The target was a peptidylprolyl isomerase from Aphanomyces.

Target sequence: MSERMAAAKDESFVAVKVQLAARWKDMGNASFKAKEFRRAMAHYEQGLRLLEVPPSCTYSPDELASVGPVAATLHVNIAACLLNGATFQNRACVDHCTKAIQYDPLNVKARYRRSQAYMKDKEFTLAKQDLADALRMDPSNGTLRACIVILVVNTL

Starting minibinder: MSDREADRERERLKARARRLLVEAEAAEEKAWRKAESSKDPEEKAEAERQERFFQDGRNILTSVLLANYSPALMRRAVDHFENAYR

The predicted pose of the binder on its target:
């Protein structure tokens, strides 16, 4: 029994979880395009639920390579819902972007969206840092350049 | 495979998932309680591995019941858990 459970764990539960989470991501994207941000967020959250492990457990490096991209995207997309939704929750947006960066440290969208939440909280130093980091990762991005200019003009 | 055959297969898989979900939820709680109470590190680690296995099963089976996946993906998910559990 225990040997079979261990073998089954190695035999792609992670791959199945990622495939199922990607379907929830697709459903969330459809709701997002329809501007149904609460419904979109609920779908993304179902995707993240599939990827949970108990507090006593962590994903191995190989498992994180498989899980990380979809987990980061789900978090970034929830952050976008929070920025666009009627119920505006800056702290939740920051927390989701931070989780996305933990899964995918080079995620430009996560840093951009976290900077927008920081700007709304008047945390301008933190916003400038995130935009600078994002621009280093995507130097030709006109949106990031415009955001930094606006932020500099509006502070000190 | 016809759409009617695919629909019948999905319903059989959901019925299996529903039964397995009840078992997975009970086994997850049992594993969690054993991990919390164990004084032997090896026993605790095994209980934690079992807790993760059954939590993965609960999350997968719940998703199978909430979404309308292809029969192939549903079968892969349900069979994988049931074969390892038995």
């Amino acid at each position: 029994m225990s040997e079979r459970m261990a073998a089954a764990k190695d035999e792609s539960f992670v791959a199945v979880k990622v495939q199922l989470a990607a379907r929830w991501k697709d459903m969330g994207n459809a709701s997002f395009k329809a501007k149904e941000f609460r419904r979109a967020m609920a779908h993304y959250e179902q995707g993240l639920r599939l990827l949970e492990v108990p507090p006593s457990c962590t994903y191995s490096p190989d498992e994180l390579a498989s899980v990380g991209p979809v987990a980061a995207t789900l978090h970034v997309n929830i952050a976008a819902c929070l920025l666009n939704g009627a119920t505006f929750q800056n702290r939740a947006c920051v927390d989701h972007c931070t989780k996305a960066i933990q899964y995918d440290p080079l995620n430009v969208k996560a840093r951009y969206r976290r900077s927008q939440a920081y700007m709304k909280d008047k945390e301008f130093t933190l916003a400038k840092q995130d935009l600078a980091d994002a621009l280093r990762m995507d130097p030709s991005n006109g949106t990031l350049r415009a955001c930094i200019v606006i932020l500099v003009v509006n502070t000190l | 495979m016809s759409d009617r055959e695919a629909d019948r297969e999905r319903e059989r898989l959901k019925a299996r998932a529903r039964r397995l979900l009840v078992e997975a939820e009970a086994a997850e709680e049992k594993a969690w309680r054993k991990a919390e109470s164990s004084k032997d590190p090896e026993e605790k680690a095994e209980a934690e591995r079992q807790e993760r296995f059954f939590q993965d099963g609960r999350n997968i089976l719940t998703s199978v019941l909430l979404a309308n996946y292809s029969p192939a993906l549903m079968r892969r998910a349900v069979d994988h858990f049931e074969n390892a559990y038995r």

All structures and outcomes here came from computational prediction, not from an assay.

## Step 1: position 51

Changing binder glutamate 51 to phenylalanine diminished predicted affinity versus the incumbent, the starting design. The ring touched target Pro54 just as the glutamate had and found no new partner, while binder Arg52 lost contact with target Tyr59. The replacement was dropped.

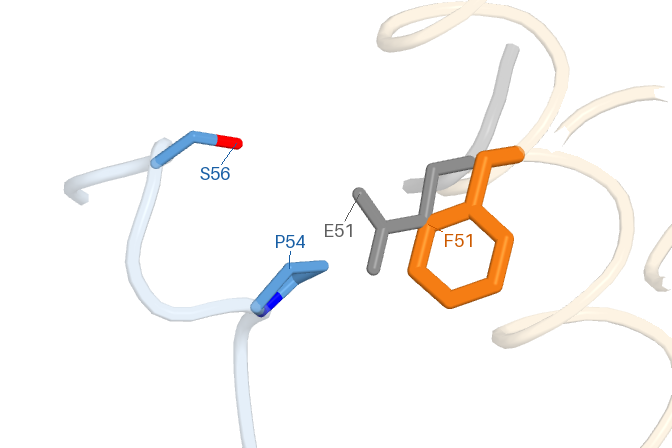
Glutamate 51 to phenylalanine near target Pro54 and Ser56, with the old side chain gray, the new one orange and target residues blue. Throughout, dashed lines are the polar contacts of just the one model drawn; the text goes by what most predictions agree on, which may be fewer bonds.

## Step 2: positions 36 and 59

With glutamate 36 to glutamine and asparagine 59 to arginine applied, predicted binding was enhanced, and both were carried forward. Position 36, in the first helix, made no steady target contact either way. In the second helix, Asn59 had hydrogen-bonded to the backbone of target Arg49. Arg59 gave up that bond but kept target Leu50 and formed a salt bridge with target Glu52, which plausibly outweighed the like charge of Arg49.

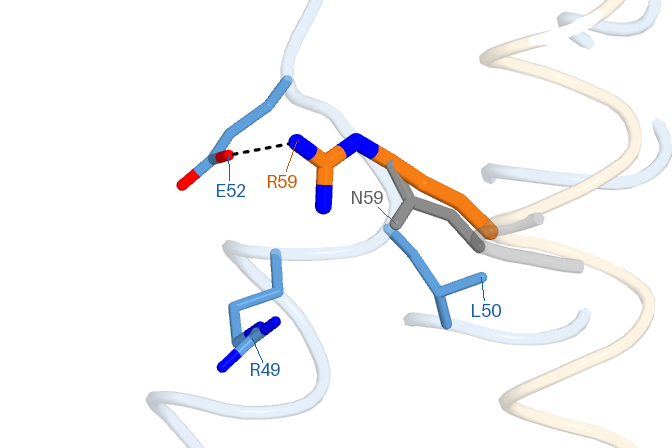
Asparagine 59 to arginine near target Arg49, Leu50 and Glu52.

## Step 3: positions 63 and 80

Serine 63 to valine and histidine 80 to tyrosine made the binder bind far worse in the prediction, and both were discarded. The model could not place the variant reliably. Ser63 had hydrogen-bonded to target Trp24, which a valine side chain cannot do, and His80 had rested against target Phe13 and Val16. Either replacement could have been responsible.

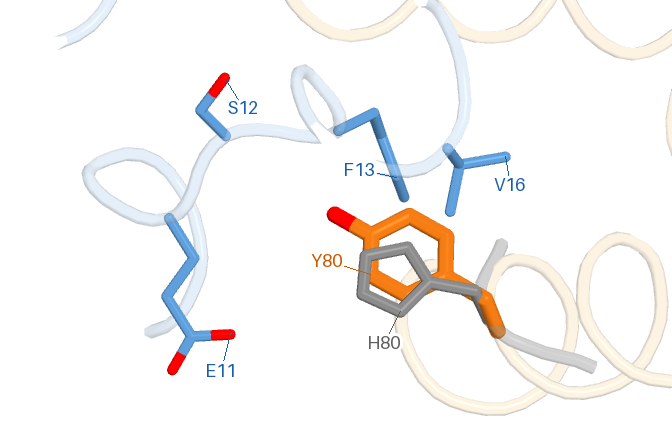
Histidine 80 to tyrosine, laid onto the earlier design's pose, near target Ser12, Phe13 and Val16.

## Step 4: positions 76 and 77

The variant with arginine 76 to leucine and alanine 77 to valine was predicted to be a far worse binder than the incumbent, and was set aside. In the third helix, Arg76 had hydrogen-bonded to target Gln19, and Ala77 had grazed target Val16 and Leu20. Neither new residue held a steady contact, and binder Leu73 lost Gln19, so the added hydrophobicity apparently went unused.

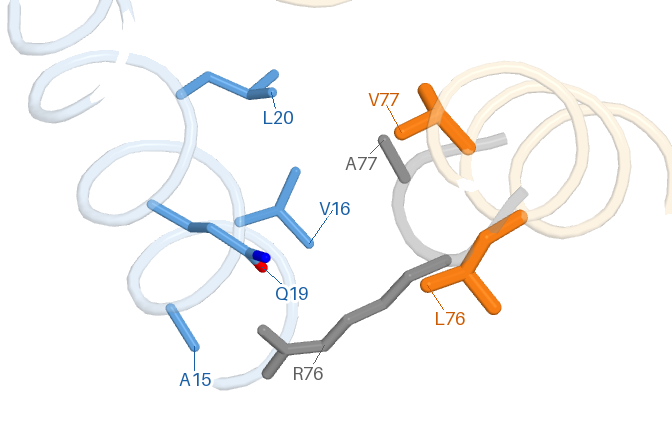
Arginine 76 to leucine and alanine 77 to valine near target Val16, Gln19 and Leu20.

## Step 5: position 66

The binder with leucine 66 to arginine was a weaker predicted hit, and the incumbent stayed. Leu66 had lain against target Trp24, whereas arginine found no lasting partner. Binder Ser63 also lost its hydrogen bond to Trp24, and both it and binder Arg59 left target Leu50. A charged side chain seemed a poor fit for this hydrophobic patch.

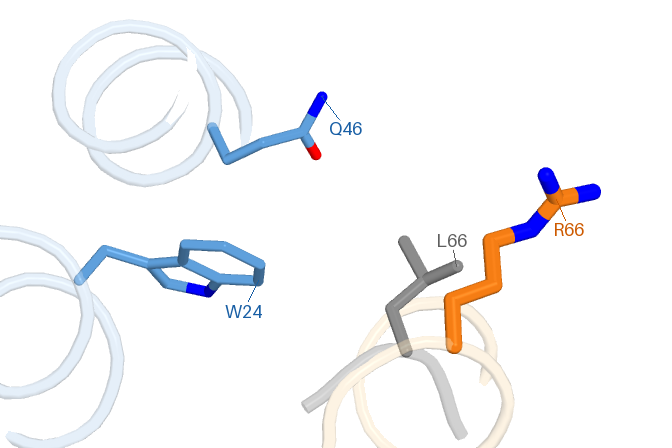
Leucine 66 to arginine near target Trp24 and Gln46.

## Step 6: position 52

Changing arginine 52 to valine sharply diminished predicted affinity, so arginine stayed. It had stretched along target Val53, Pro54 and Cys57 and formed a salt bridge with target Glu63. The short, neutral valine reached only Pro54. Binder Glu48, Glu51 and Gln55 also lost their contacts, suggesting that the arginine anchored this part of the helix to the target loop.

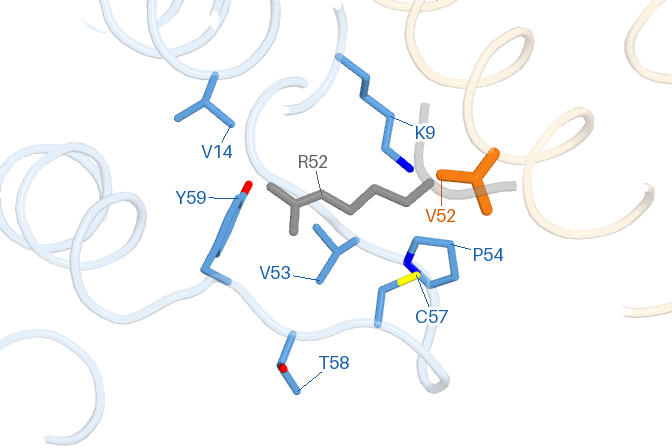
Arginine 52 to valine near target Val53, Pro54, Cys57 and Tyr59.

## Step 7: positions 57 and 63

With glycine 57 to alanine and serine 63 to arginine applied, predicted binding was greatly reduced, and neither was kept. No dependable complex emerged. Gly57 had made no steady target contact, while Ser63 had sat against target Trp24 and Leu50. Arginine may have been too bulky there, though an effect of the alanine could not be excluded.

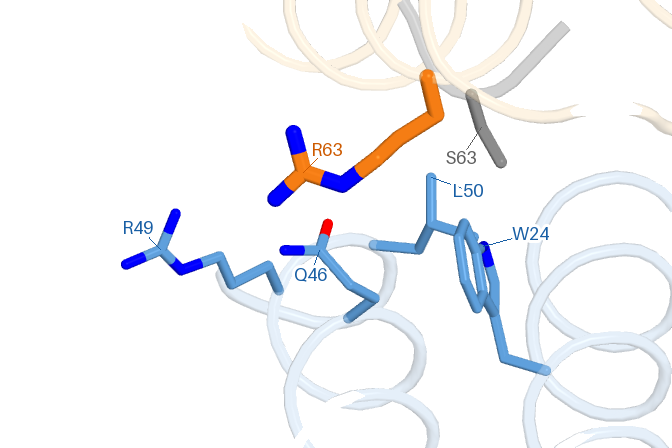
Serine 63 to arginine near target Trp24, Arg49 and Leu50.

## Step 8: positions 53 and 59

Phenylalanine 53 to arginine and arginine 59 to tyrosine made the modelled binding far worse, and both were dropped. The binder's placement became uncertain. The pair removed a ring that had touched target Met5 and Phe13, along with the charge that had paired with target Glu52. Either loss might have mattered.

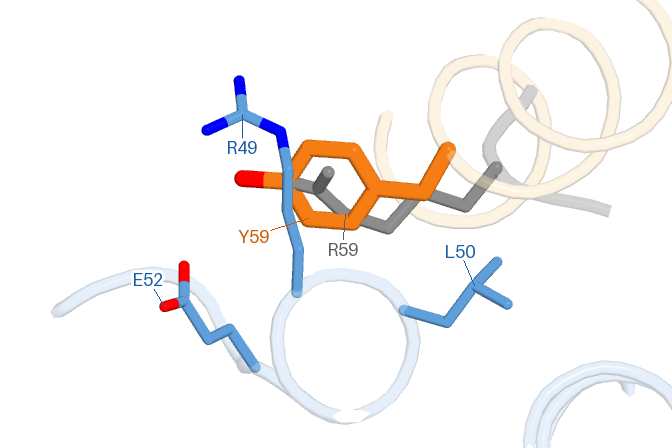
Arginine 59 to tyrosine near target Arg49, Leu50 and Glu52.

## Step 9: positions 56 and 80

The variant with aspartate 56 to serine and histidine 80 to phenylalanine was predicted to be about as good a binder as the incumbent, which stayed. Ser56 of the binder traded a salt bridge with target Lys17 for a hydrogen bond. Phe80 kept target Phe13 and Val16 and added target Ser12, while binder Ser63 lost its bond to target Trp24. Gains and losses may have cancelled.

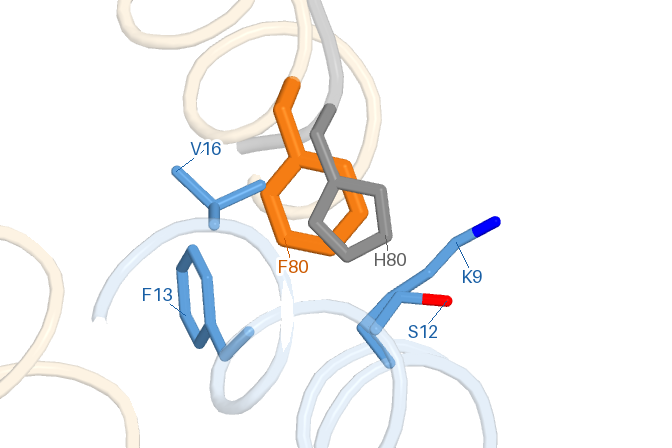
Histidine 80 to phenylalanine near target Ser12, Phe13 and Val16.

## Step 10: position 59

The binder with arginine 59 to glutamate was a much weaker predicted hit and was discarded. Glu59 touched target Arg49 without forming a salt bridge, and lost target Leu50 and Glu52. Binder Ile60 and Ser63 also lost contacts. This lone replacement suggested that the useful charge partner here was Glu52, which glutamate would repel.

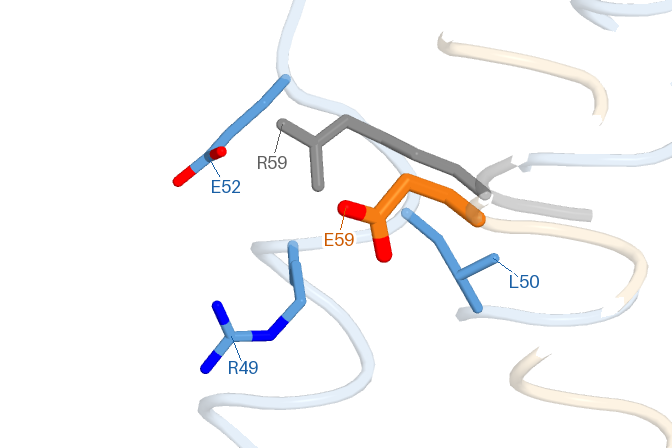
Arginine 59 to glutamate near target Arg49, Leu50 and Glu52.

## Step 11: position 76

Changing arginine 76 to tyrosine improved predicted affinity, giving a new incumbent. The hydrogen bond to target Gln19 disappeared, and the ring settled against target Val16 instead. A broad aromatic face probably suited that nonpolar side chain, which leucine had not engaged in the paired replacement of step 4.

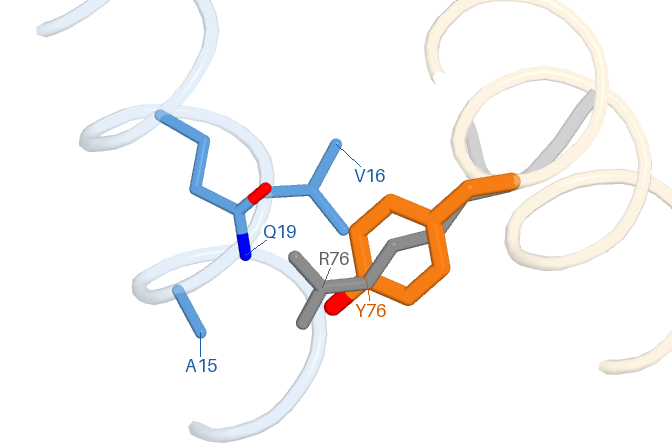
Arginine 76 to tyrosine near target Ala15, Val16 and Gln19.

## Step 12: position 52

With arginine 52 to leucine applied, predicted binding was much reduced, and arginine again stayed. Leucine kept target Pro54 and Cys57 but lost Val53, Tyr59 and the salt bridge to Glu63. As with valine, binder Glu48, Glu51 and Gln55 came away from the target loop. The site appeared to need arginine's reach, its charge or both.

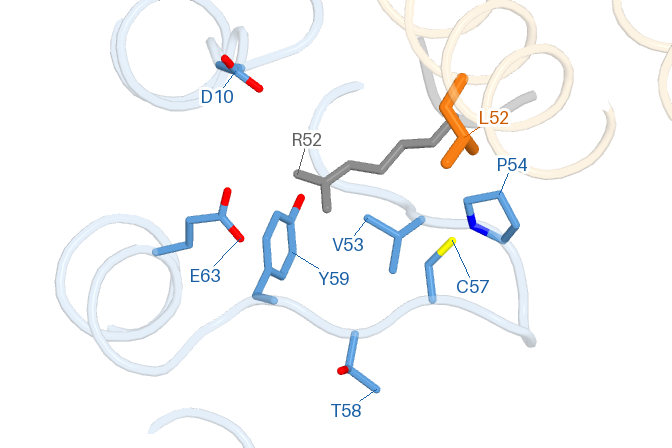
Arginine 52 to leucine near target Pro54, Cys57, Tyr59 and Glu63.

## Step 13: positions 51 and 53

Glutamate 51 to leucine and phenylalanine 53 to methionine made the binder bind worse in the model, and neither was kept. Leu51 still touched target Pro54. Met53 kept target Lys9 and Phe13 and exchanged Ala6 for Ala8. These similar contacts did not explain the decline.

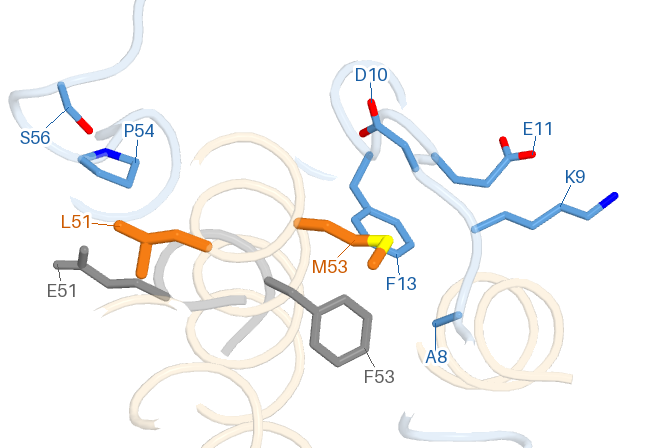
Phenylalanine 53 to methionine and glutamate 51 to leucine near target Ala8, Lys9, Phe13 and Pro54.

## Step 14: positions 56 and 86

The variant with aspartate 56 to leucine and arginine 86 to phenylalanine was predicted to be a far worse binder than the incumbent, and was dropped. Its binding position could not be resolved. The terminal Arg86 had made no steady target contact, so suspicion fell on Leu56, though it was not tested alone. Unlike aspartate or serine, it offered target Lys17 no polar partner.

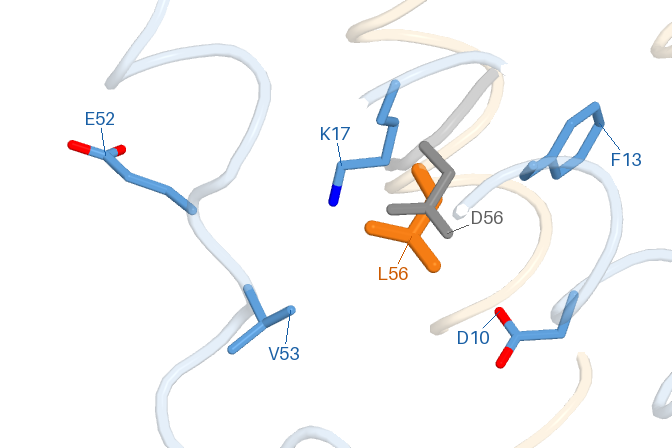
Aspartate 56 to leucine near target Phe13 and Lys17.

## Step 15: positions 32 and 69

The binder with tryptophan 32 to tyrosine and tyrosine 69 to phenylalanine was a stronger predicted hit and became the incumbent. Position 32 had no steady target contact before or after. In the loop after the second helix, Phe69 kept target Leu20 and Arg23 and lay against target Trp24, to which tyrosine had hydrogen-bonded. Nonpolar contact may have suited that site better, but neither replacement was isolated.

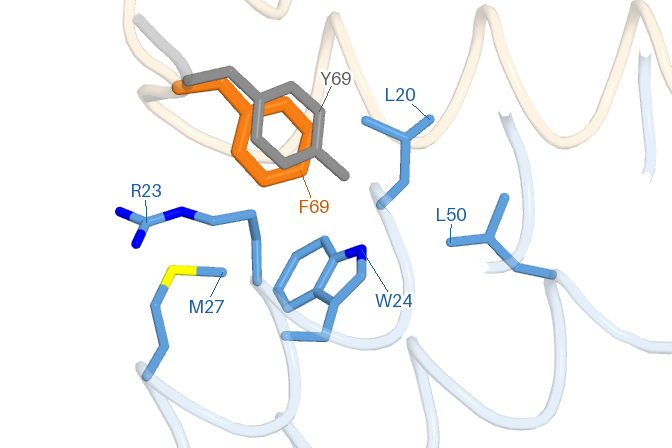
Tyrosine 69 to phenylalanine near target Leu20, Arg23 and Trp24.

## Step 16: positions 59 and 76

Changing arginine 59 to glutamate and tyrosine 76 to glutamine diminished predicted affinity, so the incumbent stayed. Glu59 lost the salt bridge to target Glu52 and only brushed target Arg49 and Leu50. Gln76 regained a hydrogen bond to target Gln19 but left Val16. The decline agreed with step 10, leaving the glutamine's share unclear.

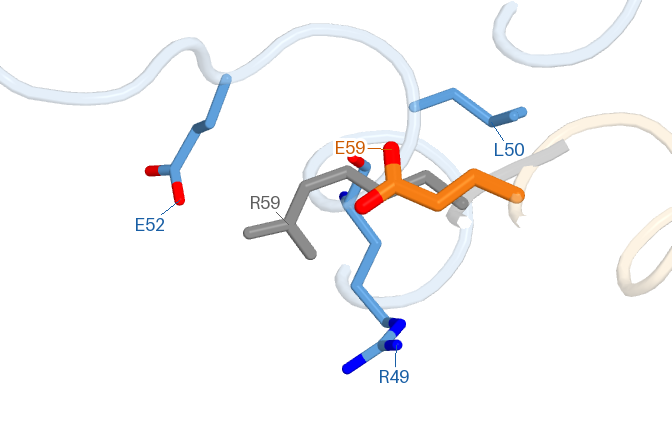
Arginine 59 to glutamate near target Arg49, Leu50 and Glu52.

## Step 17: position 76

With tyrosine 76 to phenylalanine applied, predicted binding was roughly maintained, and tyrosine stayed. Phe76 kept target Val16 and also touched target Gln19, suggesting that the ring mattered more than the hydroxyl.

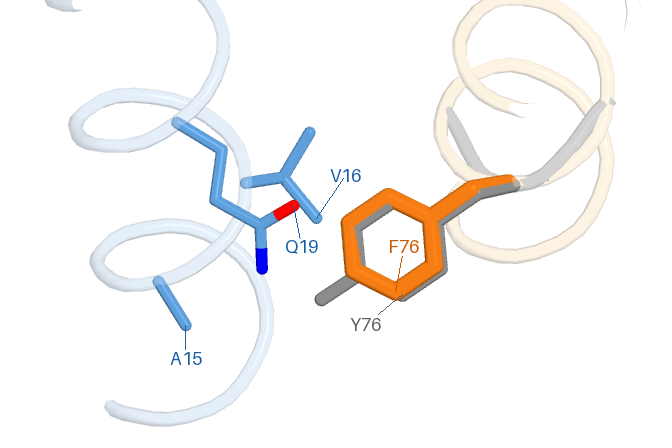
Tyrosine 76 to phenylalanine near target Ala15, Val16 and Gln19.

## The final design

The best design was the incumbent from step 15, with Tyr32, Gln36, Arg59, Phe69 and Tyr76. It was predicted to bind far better than the start, through a confidently modelled interface.

Final sequence: MSDREADRERERLKARARRLLVEAEAAEEKAYRKAQSSKDPEEKAEAERQERFFQDGRRILTSVLLANFSPALMRYAVDHFENAYR

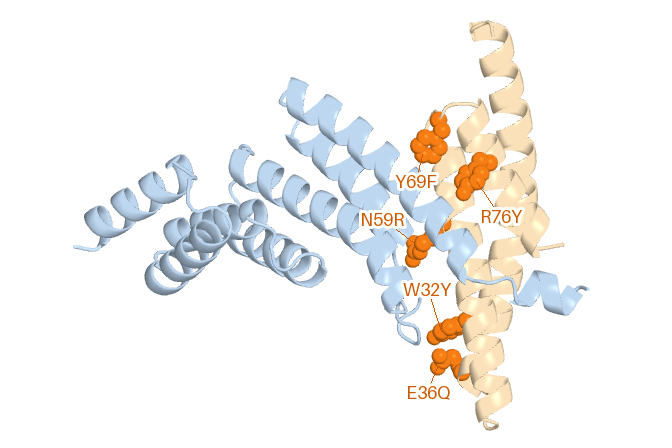
The whole final complex, with the target pale blue, the binder pale orange and side chains that differ from the start as orange spheres.

## What the target wanted

The predictions favored arginine at binder positions 52 and 59, paired with target Glu63 and Glu52 respectively. They favored an aromatic ring at 76 against target Val16, and leucine at 66 against target Trp24. Evidence from paired replacements was less direct, but pointed to phenylalanine at 53 and 69, a small polar residue at 63, and a polar partner for target Lys17 at 56. Binder Ile60, never varied, contacted the hydrophobic strip of target Phe13, Val16 and Leu20.

The predictions argued against shorter hydrophobic residues at binder position 52, negative charge at 59, arginine at 66 and added hydrophobic bulk at 51. Valine or arginine at 63 and leucine at 56 also looked worth avoiding, although each was tried only alongside another replacement.